The target was a lipoyl domain-containing protein from Actinomadura.

Target sequence (residues written without a prefix): MESALVPLVVPQLGTAMDEVAVSRWLVQVGDAVRRGDPVVEIEAAKATSELEAPVDGVVTAIHVAEDAEIEVGQLLAEFEDRS

Starting antibody Fv (heavy chain H: and light chain L:, each numbered sequentially): VH: QVQLPESGPRLVKPSETLSLTCSVSGESVSSAHYAWTWIRQHPGKGLEWIGNIFFEEVTFYSPSLKTRLTISIDTSKNQFYLRLNSATAADTAVYYCARAKFVRASPSGIDYKMDVWGQGTTVTVSS VL: DIVMTQSPLSLPVTPGEPASISCRSSQSLSSLGGSTSVDWYLQKPGQSPQLLIYLDSKRASGVPDRFSGSGSGTYFTLKISRVEAEDVGVYYCMQSLGVYGTFGQGTKVEIK

All structures and binding effects here were computed, and none was tested experimentally.

## Candidate 1

Swapping H:Y34N in CDR-H1 and L:Y100Q in CDR-L3 gave a predicted loss. Both replaced an aromatic ring with a smaller polar amide. Neither this candidate nor the start could be placed reliably on the target, so contacts offered no explanation. The start remained the running best.

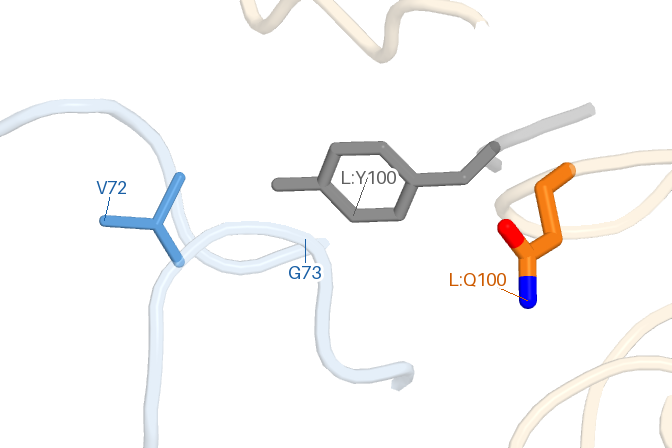
L:Y100Q near target Val72 and Gly73, with the old side chain gray, the new one orange and target residues blue. Each close-up shows one of several predicted models, with close polar atoms joined by dashes; the discussion ignores those that don't recur across predictions.

## Candidate 2

H:Y34R with H:I110L, in CDR-H3, made a poorer predicted binder. One swap added a positive charge, and the other moved the branch point of a hydrophobic side chain. The placement was again uncertain, and both were dropped.

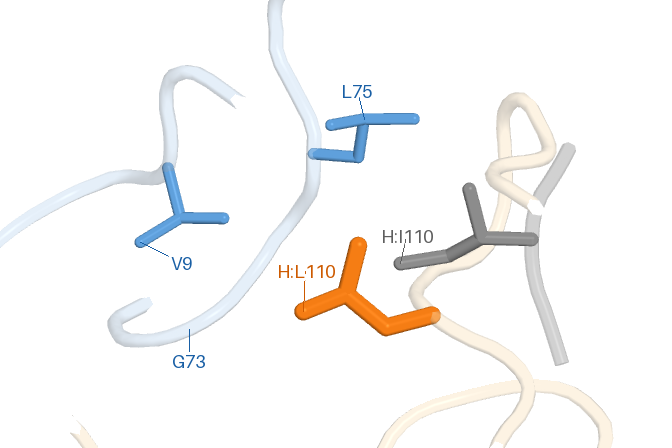
H:I110L with target Val9, Gly73 and Leu75, the old binder overlaid on the new pose.

## Candidate 3

A large predicted gain followed H:P107Q in CDR-H3. The antibody now had a credible pose, yet H:Gln107 only grazed target His63, too little to explain the gain. Proline restricts the backbone and lacks an amide hydrogen, so glutamine may have favored a different loop shape. This became the running best.

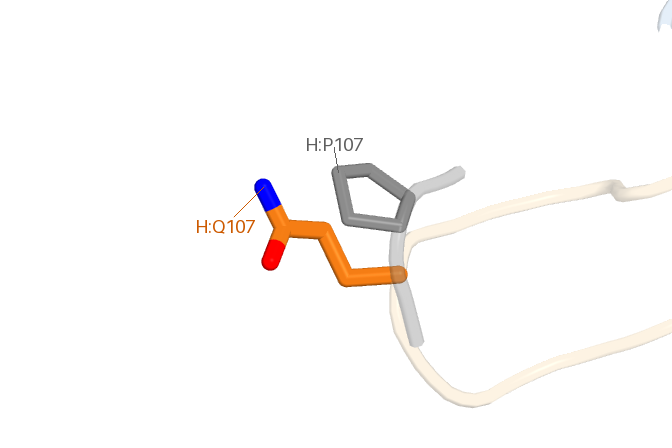
H:P107Q, with no target residue close enough to draw.

## Candidate 4

The pairing of H:H33K in CDR-H1 with L:Y100Q was a predicted loss. H:His33 had rested on Val6 and hydrogen-bonded to Asp81, whereas lysine lay against Ala4. L:Gln100 gave up tyrosine's faint contact with Val72. H:Val58 reached Val9, but H:Phe60 left it, and the H:Lys113 salt bridge to Glu2 broke. The lost polar bonds may have mattered, and neither swap was kept.

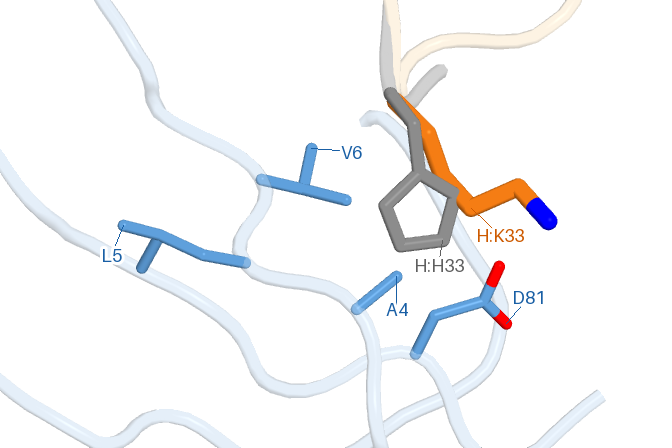
H:H33K beside target Ala4, Leu5, Val6 and Asp81.

## Candidate 5

With H:Q107G and H:I110R, the antibody was a far poorer predicted binder. It no longer had a reliable pose. H:Ile110 had sat against Leu5, Pro7 and Leu75, a nonpolar patch where arginine's charge would be costly to bury. Glycine may also have loosened the loop, and the two effects could not be separated.

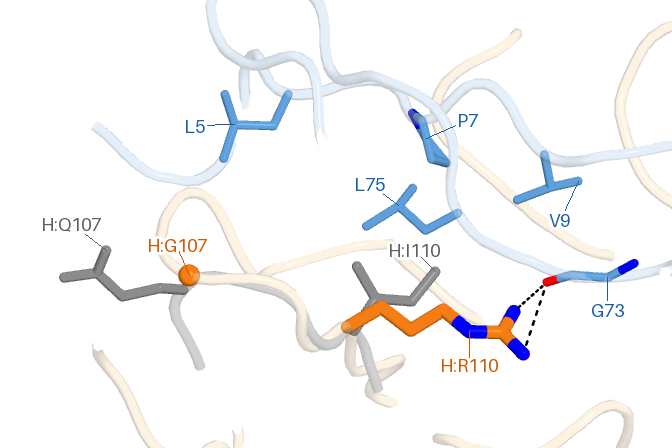
H:I110R and H:Q107G with target Leu5, Pro7, Val9, Gly73 and Leu75.

## Candidate 6

H:D111G in CDR-H3 and L:G98L in CDR-L3 produced a predicted gain. Neither residue at H:111 held a steady contact, and L:Leu98 merely brushed Gly73, which glycine had not engaged. Elsewhere, H:Ala32 moved from Pro54 to Val6, H:Phe55 reached Pro7 and H:Phe60 reached Gln12, while H:His33 left Val6 and H:Val58 loosened from Pro11.

Removing a negative charge near an acidic target might have helped, as might the added leucine, but neither was tested alone. Both entered the running best.

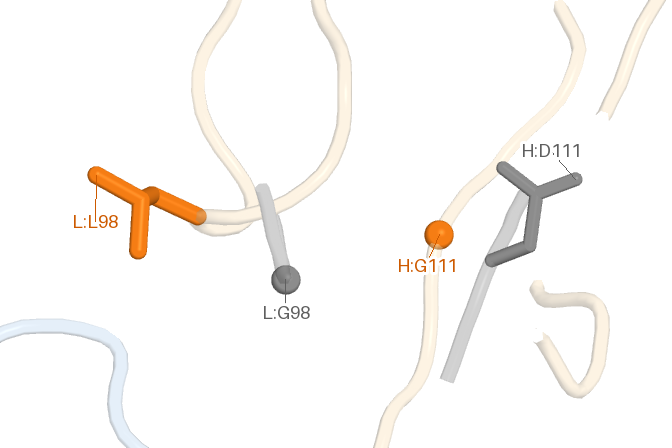
L:G98L and H:D111G, with no target residue near enough to show.

## Candidate 7

Introducing H:A32G in CDR-H1 and H:S108G in CDR-H3 led to a predicted loss. Alanine's methyl group had fitted against Val6, but glycine only skimmed Val6 and Val55. H:Ser108's contact with His63 vanished, and H:Phe60 left Pro11 and Gln12. New contacts from L:Leu98 to Val9 and Leu75 apparently did not compensate for stripping these small side chains.

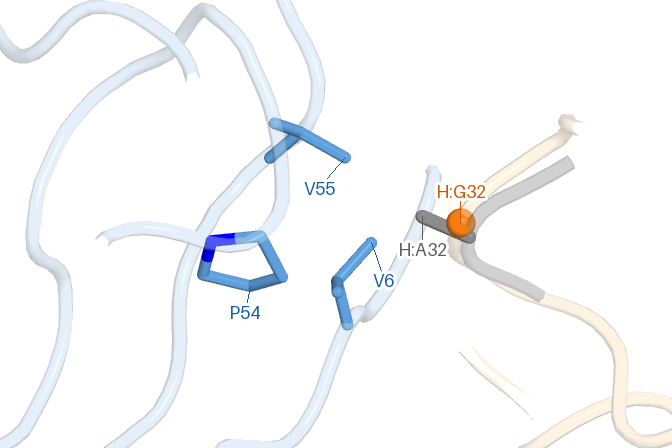
H:A32G beside target Val6, Pro54 and Val55.

## Candidate 8

The candidate carrying H:Q107A and H:I110V was a poorer predicted binder. Alanine lost glutamine's light contacts with His63 and Glu78. Valine, one carbon smaller than isoleucine, kept Leu75 but not Leu5 or Pro7, suggesting that it covered the patch less well. H:Phe102 gained Leu75 and Glu78, but H:Phe55, H:Phe60 and H:Ser108 lost contacts. The running best stood.

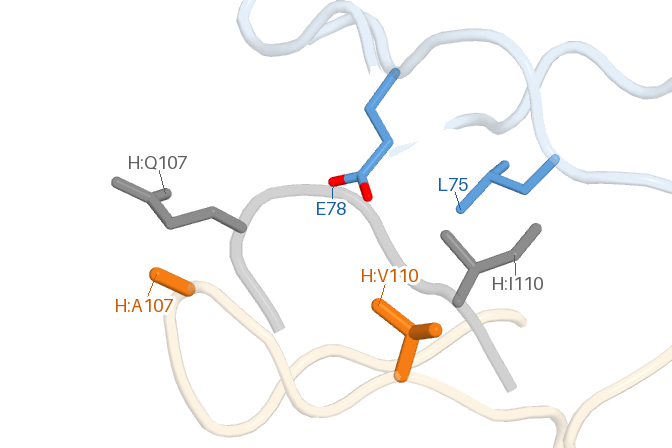
H:I110V and H:Q107A with target Leu75 and Glu78, the old binder overlaid on the new pose.

## Candidate 9

H:H33K and L:Y100Q, tried again on the updated running best, brought a large predicted gain. H:Lys33 traded histidine's Ala4 packing and Asp81 hydrogen bond for glancing contacts from Ala4 to Pro7. Where tyrosine had made no steady contact, L:Gln100 lay against Val72 and hydrogen-bonded to its backbone, a good use of an amide.

The pose shifted. H:Phe102 gained a backbone hydrogen bond with Leu5 and contact with Leu75, H:Phe55 moved from Pro7 and Pro54 to Arg35, and H:Phe60 left Gln12. Both swaps were carried forward. Since they had lost in candidate 4, their value evidently depended on H:Gly111, L:Leu98 or both.

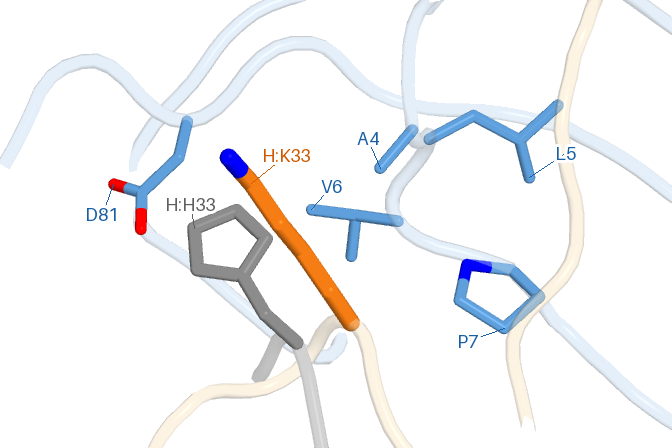
H:H33K with target Ala4, Leu5, Val6, Pro7 and Asp81.

## Candidate 10

A large predicted loss came from H:Q107S with L:L29S in CDR-L1. Neither original residue had held the target steadily, and only H:Ser107 made faint new contacts, with His63 and Glu78. The pose moved, however: H:Phe102 lost its Leu5 bond, H:Phe60 left Pro11, and H:Phe55 went from Arg35 to Val6 and Pro54. The swaps probably acted indirectly, through loop shape.

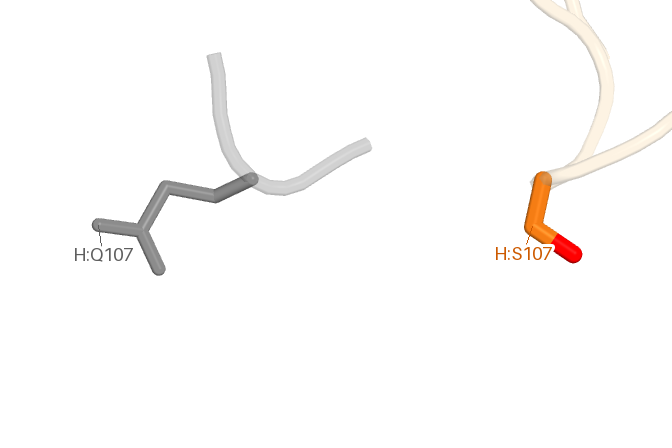
H:Q107S, the old binder overlaid on the new pose, with no target residue in drawing range.

## Candidate 11

On its own, H:S106Y in CDR-H3 made a poorer predicted binder. Serine had nestled against Met1, hydrogen-bonding to its backbone through both main chain and side chain. Tyrosine held no steady contact, and H:Phe55 lost Arg35. The bulky ring probably could not fit where the small hydroxyl had bonded.

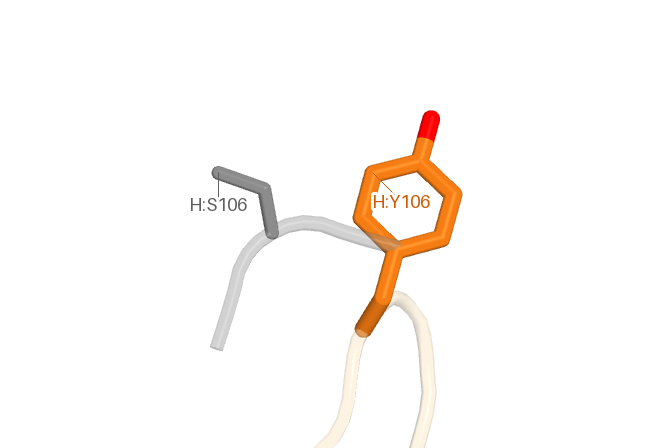
H:S106Y, the old binder overlaid on the new pose, with no target residue close enough to appear.

## Candidate 12

Combining H:V58I in CDR-H2 with H:Q107S resulted in a predicted loss. Isoleucine grazed Pro11 just as valine had, and neither residue at H:107 engaged the target steadily. The contacts did not explain the result, and the running best was unchanged.

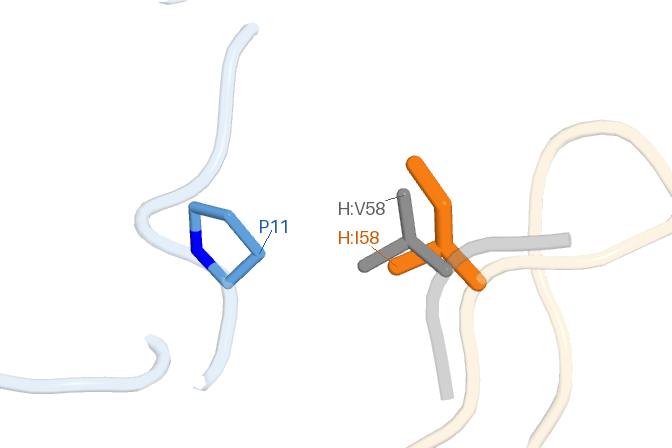
H:V58I beside target Pro11.

## Candidate 13

The single swap H:F102M in CDR-H3 caused a large predicted loss. Methionine kept phenylalanine's contacts with Leu5, Pro7 and Leu75, but lost Val9 and the Leu5 backbone bond. H:Phe55 slid from Arg35 to Pro54, H:Phe60 left Pro11, and H:Ile110 left His63. Hydrophobicity alone seemed insufficient: the broad, rigid ring probably both filled the patch and positioned the backbone.

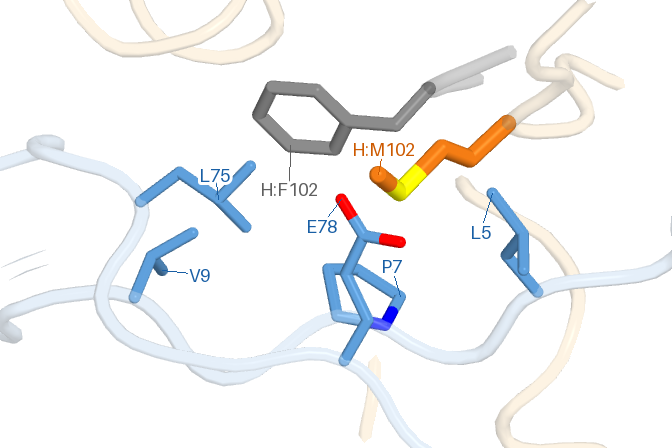
H:F102M among target Leu5, Pro7, Val9, Leu75 and Glu78.

## Candidate 14

H:A105R in CDR-H3 yielded a poorer predicted binder. Alanine had lightly touched Met1 and Glu2, but arginine found no steady partner, even with that glutamate nearby. The H:Phe102 bond to Leu5 and the H:Phe55 contact with Arg35 also disappeared, suggesting that the long side chain unsettled the loop.

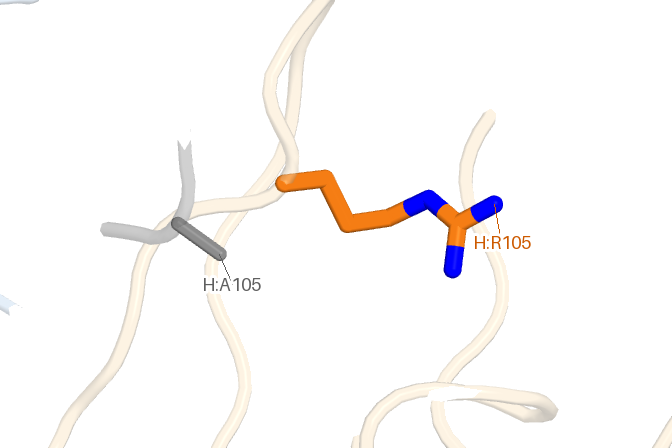
H:A105R, the old binder overlaid on the new pose, with no target residue near enough to draw.

## Candidate 15

Together, H:F60L in CDR-H2 and H:F102R gave a large predicted loss. No dependable pose remained. H:Phe60 had covered Val9, Val10, Pro11, Val72 and Gly73, and leucine offered less surface. Arginine brought a charge to H:Phe102's nonpolar site. Candidate 13 suggested that losing H:Phe102 could suffice, so the cost of H:F60L remained unknown.

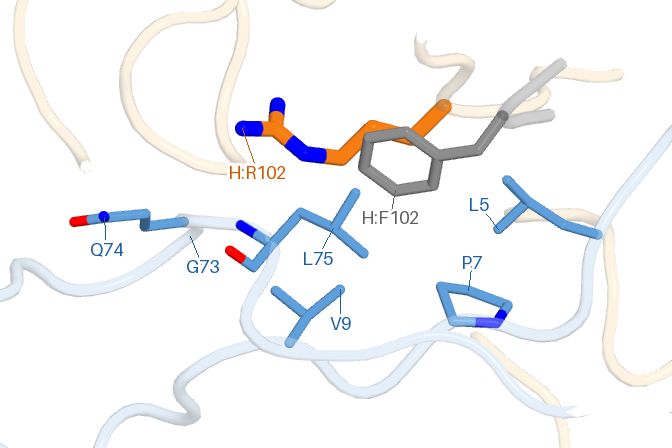
H:F102R with target Leu5, Pro7, Val9, Gly73, Gln74 and Leu75, the variant overlaid on the earlier design's pose.

## What the predictions favored

Candidate 9 was the overall best and a far better predicted binder than the start, with a confidently modeled interface. It carried H:H33K, H:P107Q, H:D111G, L:G98L and L:Y100Q.

Final sequence: VH: QVQLPESGPRLVKPSETLSLTCSVSGESVSSAKYAWTWIRQHPGKGLEWIGNIFFEEVTFYSPSLKTRLTISIDTSKNQFYLRLNSATAADTAVYYCARAKFVRASQSGIGYKMDVWGQGTTVTVSS VL: DIVMTQSPLSLPVTPGEPASISCRSSQSLSSLGGSTSVDWYLQKPGQSPQLLIYLDSKRASGVPDRFSGSGSGTYFTLKISRVEAEDVGVYYCMQSLLVQGTFGQGTKVEIK

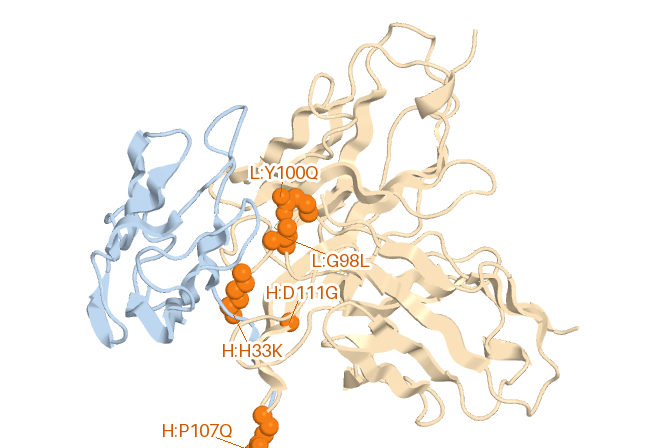
The final complex, with the target pale blue, the binder pale orange and side chains that differ from the start as orange spheres.

The predictions favored aromatic rings on the target's nonpolar surface: H:Phe102 over Leu5, Pro7, Val9 and Leu75, with H:Phe54 and H:Phe60 meeting at Val9. Aliphatic side chains flanked them, with H:Ile110 at His63 and Leu75, H:Ala32 at Val6, and L:Leu98 and L:Val99 at Gly73.

Exposed target backbone was met by hydrogen bonds, from H:Ser106 to Met1, H:Arg104 to Ser3, H:Phe102 to Leu5, L:Gln100 to Val72 and L:Val99 to Gly73. Acidic residues had positive or polar partners: H:Lys113 and L:Tyr54 for Glu2, H:Arg104 for Glu78, and L:Gln27 for Glu71.

The models favored keeping glutamine at H:107 despite its lack of steady contact, although its later replacements all came paired with other swaps. They disfavored bulk at H:105 and H:106, losing the ring at H:102 and, on the evidence of paired swaps, shrinking H:Ile110 or putting charge on the nonpolar patch.